Target, the crossover junction endodeoxyribonuclease RuvC from the Parcubacteria group: MKIVGIDPGTNRIGYASLVGDRHRITLIRAATITIPSGKPPIERVRAIADALTERLRADRPDVVAVEKIFFSNNAKTAIAVAEARGIILLTASRAVRSIWEYAPNEVKIAITGSGNAAKSQVRRMIELTLPGARMPRGDDAIDAIAIALTGIFAPRRP

Starting minibinder: QRVFIIEHGGLYLYIKYYSLKNKKTGKIDFAVQVWIEDEDIKLPRPLFMKLFEDITIKEAKEKYDKIKEKAIKIYRKLQ

A model of the two together, with the target as the first chain:
């Protein structure tokens, strides 16, 4: 299975491409897609869509995994993330037939066995399950790897 | 990557472990993943995922043996 994980964000979007199954997993690529903060909202929307389209066309995944939104104490942040997630879902729906969605605690459970795991524990499990892979420096890219790994460890099936 | 497999009646138990050495300390971070698969359903059912940070190889072997024993007991009850 070839799977892409996407960590939604307004200015920084995590993207990771994995291939394999729970017996052997290979990291193909991981990156942070950065959208400059000075752009008008409509240009930001377009930039997100364009960047994701380019990467999904190159990777040709079978599945895109995306993290679900939870309510935030900051309504403006929640709205901005929801808008970015809507663009991501639309763009992915045009590239793949299967989009799987995971809550943040589901990602932590699938990767570490604990819904309360620290980010350092999630990172360590990624390093353990992808031996020899070059880990990205950005947290958004690492979170995208975790989301893609969740799709391998806890697949959604019709 | 190392995996232990048992099969009986189309039900598979998988026990896989992972380790990463710390070159400075000679200790390791160690993880064990345990799941079952029914050959007909083809969806994995996770039983355990455990991470043990900064332990010796001897400790990792002890942790693995305990988890394997527990996993086999659970698997046999599903028969």
């Amino acid at each position: 299975m070839k799977i892409v994980g996407i960590d939604p964000g307004t200015n920084r979007i995590g993207y990771a491409s994995l291939v394999g199954d729970r017996h052997r997993i290979t990291l193909i690529r991981a990156a942070t897609i950065t959208i400059p903060s000075g752009k008008p909202p409509i240009e930001r929307v377009r930039a997100i869509a364009d960047a994701l389209t380019e990467r999904l066309r190159a990777d040709r995944p079978d599945v895109v995994a995306v993290e679900k939104i939870f309510f935030s104490n900051n309504a403006k942040t929640a709205i901005a993330v929801a808008e970015a997630r809507g663009i991501i879902l639309l763009t992915a729906s045009r590239a793949v037939r299967s989009i799987w969605e995971y809550a943040p605690n589901e990602v932590k459970i699938a990767i570490t066995g604990s819904g309360n795991a620290a980010k350092s524990q999630v990172r360590r499990m990624i390093e353990l399950t992808l031996p020899g892979a070059r880990m990205p420096r950005g947290d958004d890219a690492i979170d995208a790897i975790a989301i893609a790994l969740t799709g391998i460890f806890a697949p959604r099936r019709p | 990557q190392r995996v232990f497999i048992i099969e009986h009646g189309g039900l598979y138990l998988y026990i896989k472990y992972y380790s990463l050495k710390n070159k400075k300390t000679g200790k390791i971070d160690f993880a064990v993943q345990v799941w079952i698969e029914d050959e007909d359903i083809k969806l994995p059912r996770p039983l355990f995922m455990k991470l043990f940070e900064d332990i010796t190889i001897k400790e990792a072997k002890e942790k693995y043996d305990k988890i394997k024993e527990k996993a086999i007991k659970i698997y046999r009850k599903l028969q």

Every structure and binding outcome here comes from prediction, and none has been measured.

## Variant 1: A31M, M49V

The A31M/M49V variant is predicted to engage the target far less strongly than the starting design. No reliable pose emerges, so the new contacts are unknown. Originally, binder Ala31 and Met49 both rest on target Met125, with Met49 also reaching Thr112, Gly113 and Phe153. Methionine may crowd the first site, or valine may underfill the second.

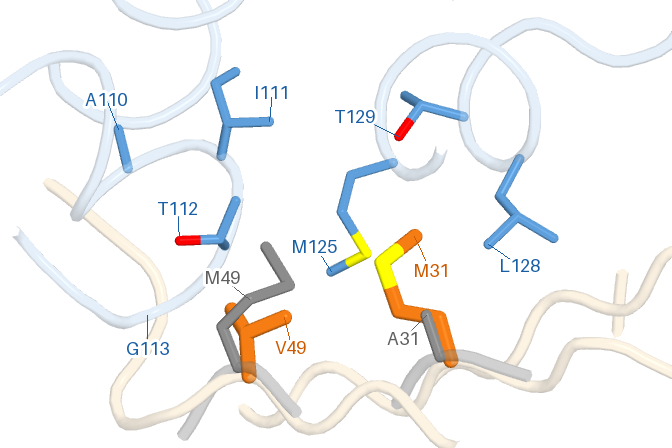
A31M and M49V near target Thr112, Gly113 and Met125, with old side chains gray, new ones orange and target residues blue. Dashes in these pictures mark polar contacts in a single prediction; some don't hold up in repeat predictions, and the text doesn't count them.

## Variant 2: Y18W, L51Y

After Y18W and L51Y, the binder is expected to hold the target far more loosely than the starting design does. Binder Tyr18 originally lies against target Leu128 and Thr129, and binder Leu51 against Gln121 and Met125. Both side chains grow, but the modelled pose is too uncertain to show whether either causes crowding.

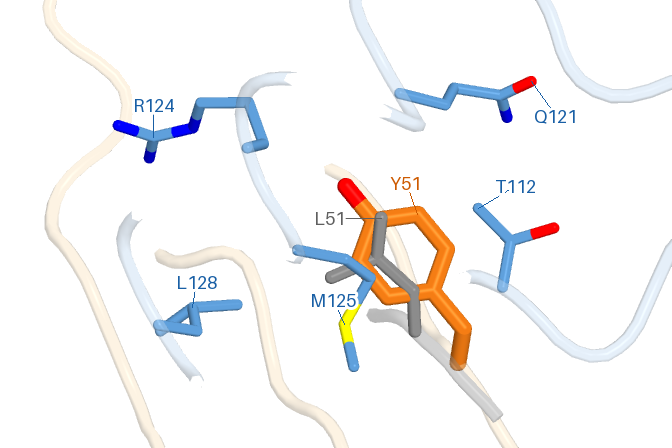
L51Y near target Gln121, Arg124 and Met125.

## Variant 3: L20K, Q33H

With L20K and Q33H, the binder's predicted hold is essentially unchanged. Binder Leu20 packs against target Arg124, Glu127 and Leu128, whereas lysine only grazes Leu128. Binder His33 keeps glutamine's contact with target Phe153 and adds Arg22. Loss and gain may cancel, or both may be minor. The starting design stays.

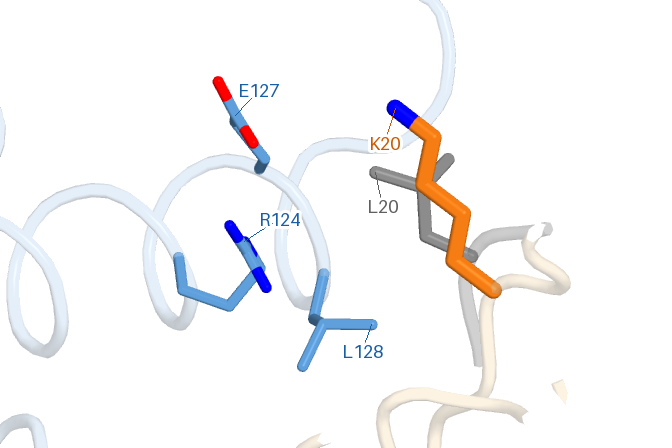
L20K beside target Arg124, Glu127 and Leu128.

## Variant 4: Y14T, K50S

Versus the starting design, the Y14T/K50S variant is predicted to be the weaker binder. The ring of binder Tyr14 lies against target His23, while the shorter threonine only brushes Arg22. Binder position 50 makes marginal contact before and after, so the lost ring is the likelier explanation.

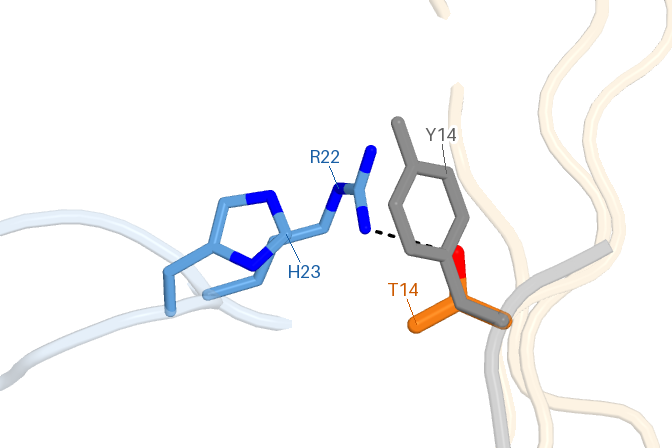
Y14T beside target Arg22 and His23.

## Variant 5: Q33H, P46G

The Q33H/P46G variant engages the target more strongly than the starting design in the prediction, and becomes the best design so far. Binder His33 again adds target Arg22 to its Phe153 contact, plausibly because a flat ring suits both neighbors. Binder position 46 has no lasting contact, though glycine may relax its strand. Neither mutation is tested alone, and both carry forward.

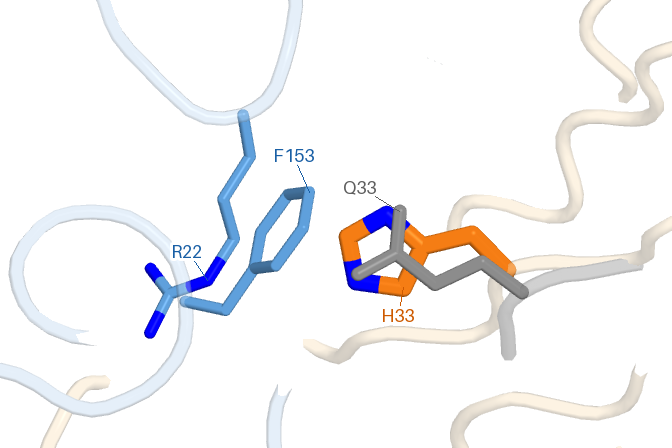
Q33H with target Arg22 and Phe153.

## Variant 6: L20G, L47S

After L20G and L47S, the binder is predicted to hold on more tightly than the best design so far, and both mutations are kept. Binder Gly20 gives up leucine's packing on target Glu127 and Leu128, and binder Ser47 makes a new, faint contact with target Phe153. The backbone of binder Lys21 now hydrogen-bonds to target Arg124. Glycine may make room for this bond, though the pair's contributions cannot be separated.

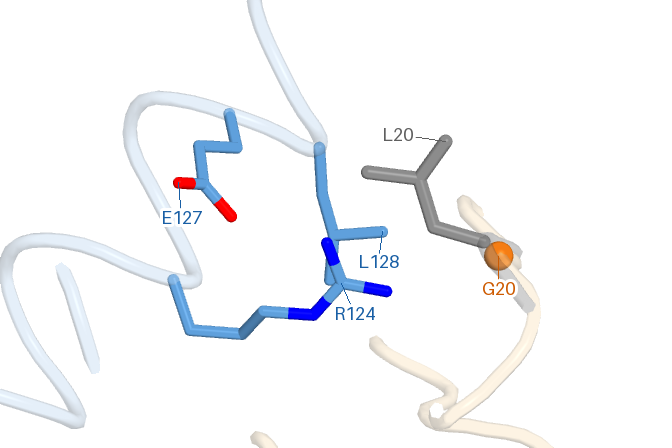
L20G beside target Arg124, Glu127 and Leu128.

## Variant 7: G20M, E62Q

In the G20M/E62Q variant, the computed hold is about the same. Binder Met20 restores packing against target Arg124, Glu127 and Leu128, but the backbone bond from binder Lys21 disappears, suggesting an even trade. Binder position 62 makes no consistent contact either way. Neither mutation is kept.

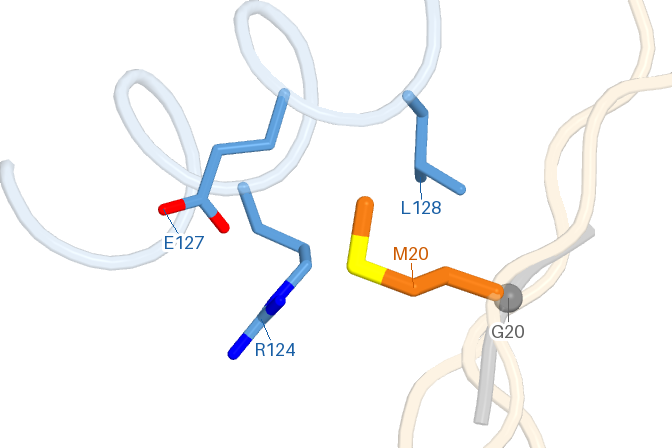
G20M beside target Arg124, Glu127 and Leu128.

## Variant 8: M49L, L51V

Versus the best design so far, M49L/L51V is predicted to be a much weaker binder. At binder position 49, leucine retains target Thr112 and Met125 but exchanges Phe153 for Ile111. At binder position 51, valine exchanges target Gln121 for Thr112. Binder His33 also loses target Arg22. These shorter, branched side chains probably fit the hydrophobic patch less well.

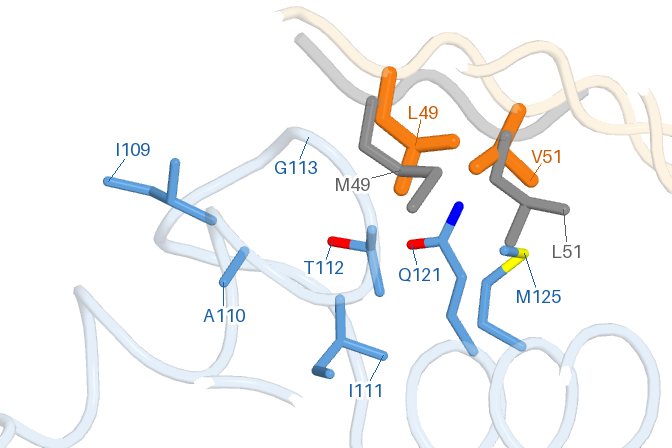
M49L and L51V near target Ile111, Thr112, Gln121 and Met125.

## Variant 9: R2T, P44A

The R2T/P44A variant is expected to engage the target about as strongly as the best design so far, which stays. Replacing binder Pro44 with alanine preserves contact with target Arg22 and drops Pro155, so that loop contact appears dispensable. Binder position 2 has no stable contact in either form.

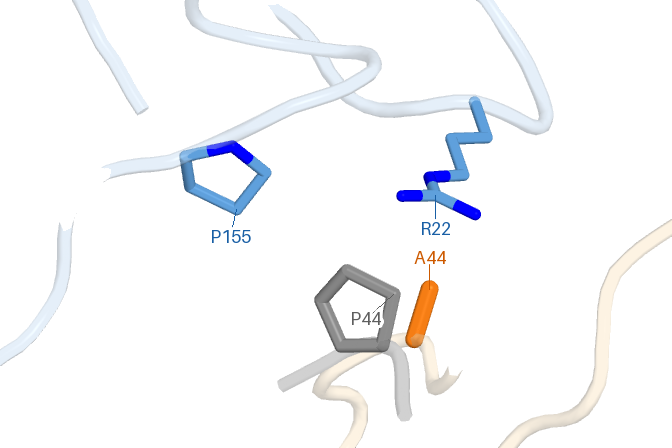
P44A near target Arg22 and Pro155.

## Variant 10: F30L, A31G

After F30L and A31G, the modelled binder holds on about as tightly, and neither is adopted. Binder Gly31 only skims target Met125, where alanine packed, and binder Leu30 gains a light touch on target Leu128. The alanine methyl seems to contribute little.

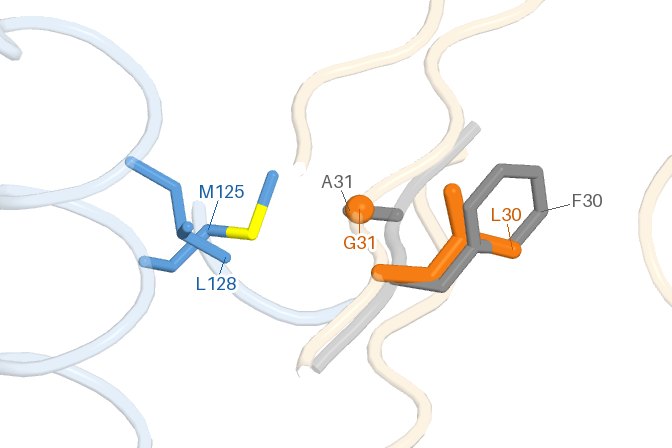
F30L and A31G near target Met125 and Leu128.

## Variant 11: K16R, S47A

With K16R and S47A, the predicted hold is effectively unchanged, so the best design so far stands. Like lysine, binder Arg16 hydrogen-bonds to the backbone of target His23, and it also packs against that residue. Either long donor appears to serve. Binder Ala47 loses serine's faint contact with target Phe153.

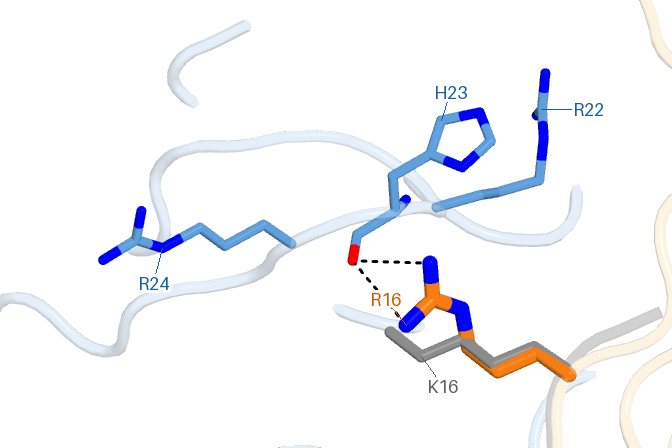
K16R beside target Arg22, His23 and Arg24.

## Variant 12: Y14L, E53Q

Versus the best design so far, Y14L/E53Q is computed to bind far more weakly. Binder Leu14 still touches target His23 and adds Arg22, but binder His33 and Pro44 lose Arg22, and binder Trp35 shifts from His23 to Phe153. Binder Gln53 lacks glutamate's hydrogen bond to target Gln121. Disturbed packing around the target loop, the lost bond, or both could be responsible.

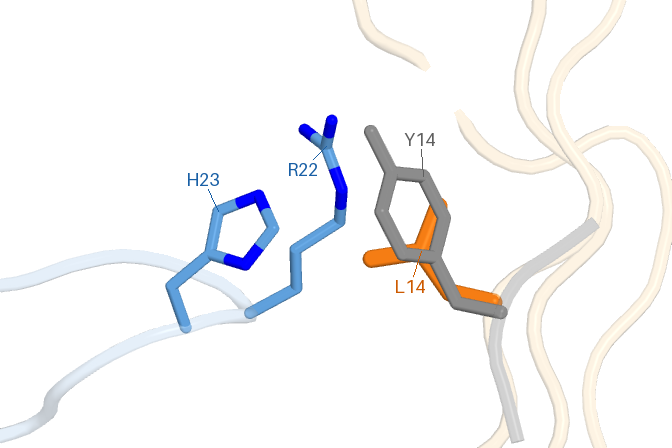
Y14L beside target Arg22 and His23.

## Variant 13: Y14F, L51Y

The Y14F/L51Y variant is predicted to engage the target as strongly as the best design so far, and is not kept. Binder Phe14 preserves the packing on target His23, suggesting the tyrosine hydroxyl is unnecessary. Binder Tyr51 retains target Gln121 and Met125 and adds Thr112 and Arg124. Its tolerance here points toward Y18W as the problem in variant 2, although the backgrounds differ.

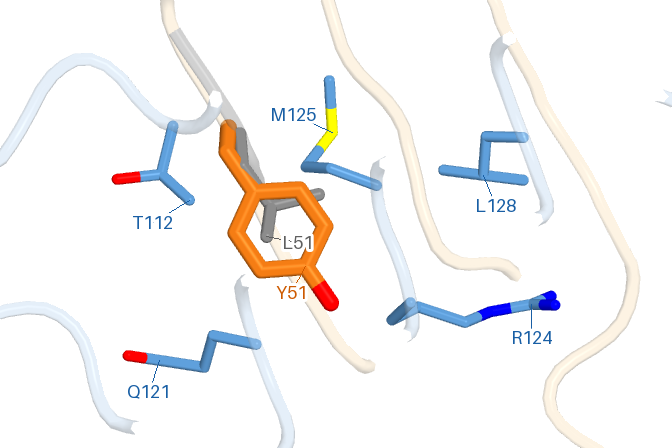
L51Y near target Thr112, Gln121, Arg124 and Met125.

## Variant 14: K50M, E53K

After K50M and E53K, the binder is expected to hold on more loosely. Binder position 50 still just grazes target Thr112. Binder Lys53 loses glutamate's hydrogen bond to target Gln121, and its positive charge may be unwelcome near target Arg124.

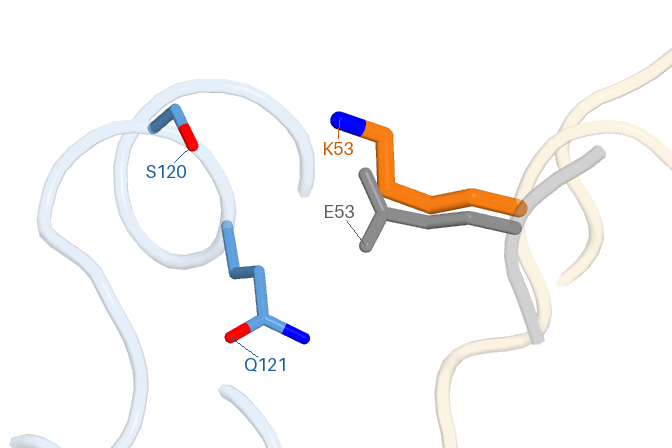
E53K beside target Ser120 and Gln121.

## Variant 15: D29N, E53K

In the D29N/E53K variant, the predicted hold is much weaker. Binder Asn29 packs against target Arg124 and Leu128 but cannot form aspartate's salt bridge to Arg124. Binder Lys53 has no lasting contact, and binder Lys21 loses its backbone bond. The larger drop than in variant 14 suggests that the salt bridge matters.

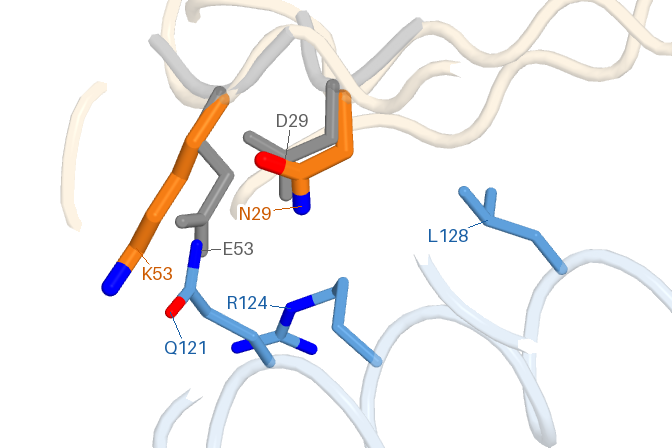
D29N and E53K near target Gln121, Arg124 and Leu128.

## Variant 16: L51F, E53S

Versus the best design so far, L51F/E53S is predicted to be an equally good binder, and is not adopted. Binder Phe51 extends leucine's contacts to target Thr112 and Arg124, while binder Ser53 leaves target Gln121. The ring may compensate, or the Glu53 hydrogen bond may simply be optional.

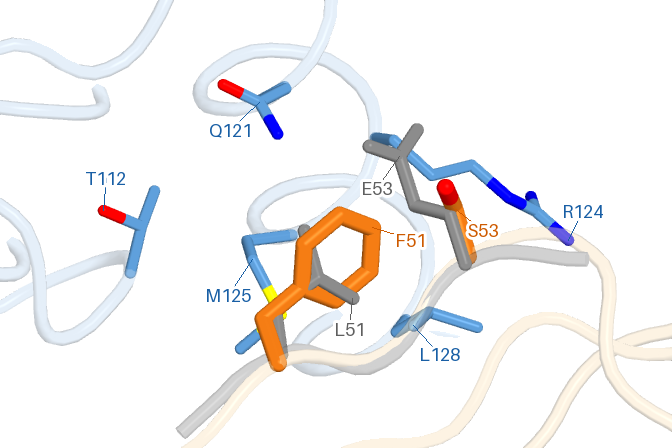
L51F and E53S near target Thr112, Gln121, Arg124 and Met125.

## Variant 17: E37P, R45N

The E37P/R45N variant engages the target less strongly in the prediction. Replacing binder Glu37 removes a salt bridge to target Arg22, and binder Pro44 loses target Arg22 and Pro155. Binder position 45 has no regular contact either way. The missing charge is a likely cause, though proline may also distort the strand.

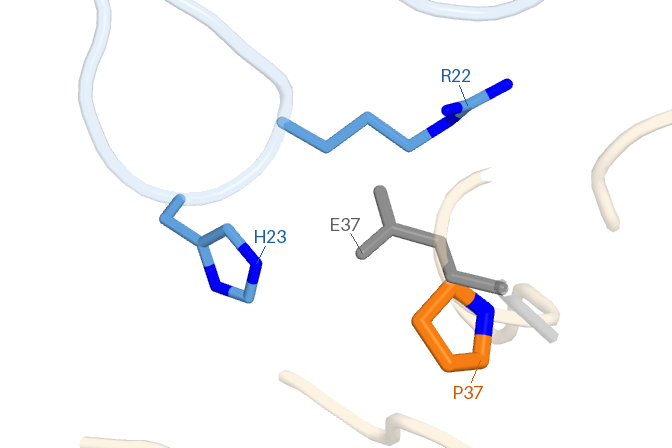
E37P near target Arg22 and His23.

## Variant 18: K16S, M49W

After K16S and M49W, the binder is predicted to hold on more loosely. Binder Ser16 loses lysine's bond to the target His23 backbone. Binder Trp49 keeps methionine's contacts, adds target Ile111 and Thr129, and hydrogen-bonds to the backbone of target Ala110. Meanwhile, binder Trp35 leaves target His23 and binder Pro44 leaves target Arg22. The added contacts may fail to offset the lost bond, or the bulky ring may shift the binder.

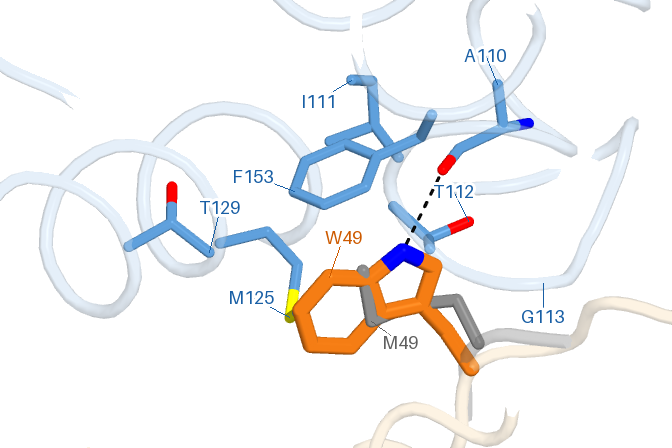
M49W among target Ala110, Ile111, Thr112, Met125, Thr129 and Phe153.

## Variant 19: K21E, K50P

In the K21E/K50P variant, the computed hold is far weaker. Binder Glu21 retains the backbone bond to target Arg124, and binder Pro50 still brushes target Thr112, but binder Met49 loses Thr112. These small changes hardly explain the drop. Proline, which lacks a backbone NH, may disrupt the strand carrying binder Met49 and Leu51.

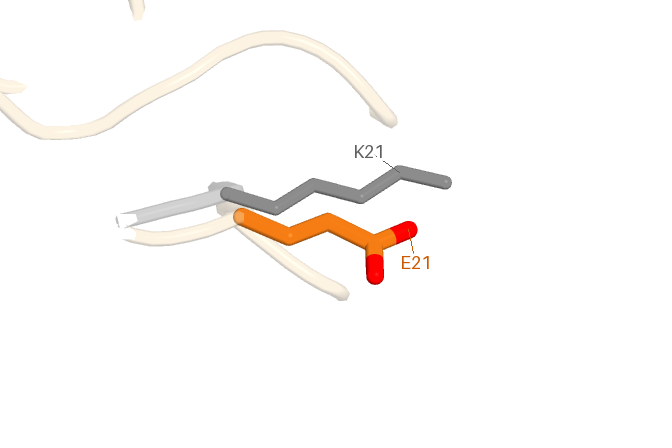
K21E, with no target residue close enough to be drawn.

## Final design

The best design overall is variant 6, which carries L20G, Q33H, P46G and L47S and is predicted to bind far better than the start, with a confidently modelled interface.

Final sequence: QRVFIIEHGGLYLYIKYYSGKNKKTGKIDFAVHVWIEDEDIKLPRGSFMKLFEDITIKEAKEKYDKIKEKAIKIYRKLQ

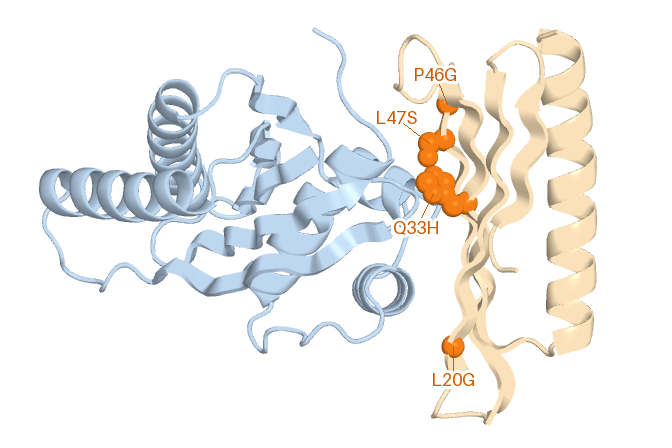
The final complex, with the target pale blue, the binder pale orange and side chains that differ from the start as orange spheres.

## What the predictions favor

Because mutations come in pairs, preferences at single positions remain inferences. Over the target patch formed by Thr112, Met125 and Phe153, the predictions favor flexible methionine at binder position 49, a small residue at 31, and leucine or an aromatic ring at 51. Binder Tyr18 is best retained against target Leu128 and Thr129.

At the target's Arg22–His23 loop, they favor an aromatic ring at binder position 14, lysine or arginine at 16, and histidine at 33, alongside the untested Trp35. Binder Asp29 and Glu37 supply negative charges for target Arg124 and Arg22, respectively. Binder position 20 accepts glycine with a neighboring backbone bond, or methionine with direct packing. Binder Glu53 bonds to target Gln121, though serine works alongside Phe51.

The predictions argue against branched or bulky replacements for binder Met49, lysine at 53, removing the salt bridges, and introducing proline into the binding strands. Binder Lys50 is safest left alone, since every variant that replaces it is predicted to bind more weakly despite its faint contact.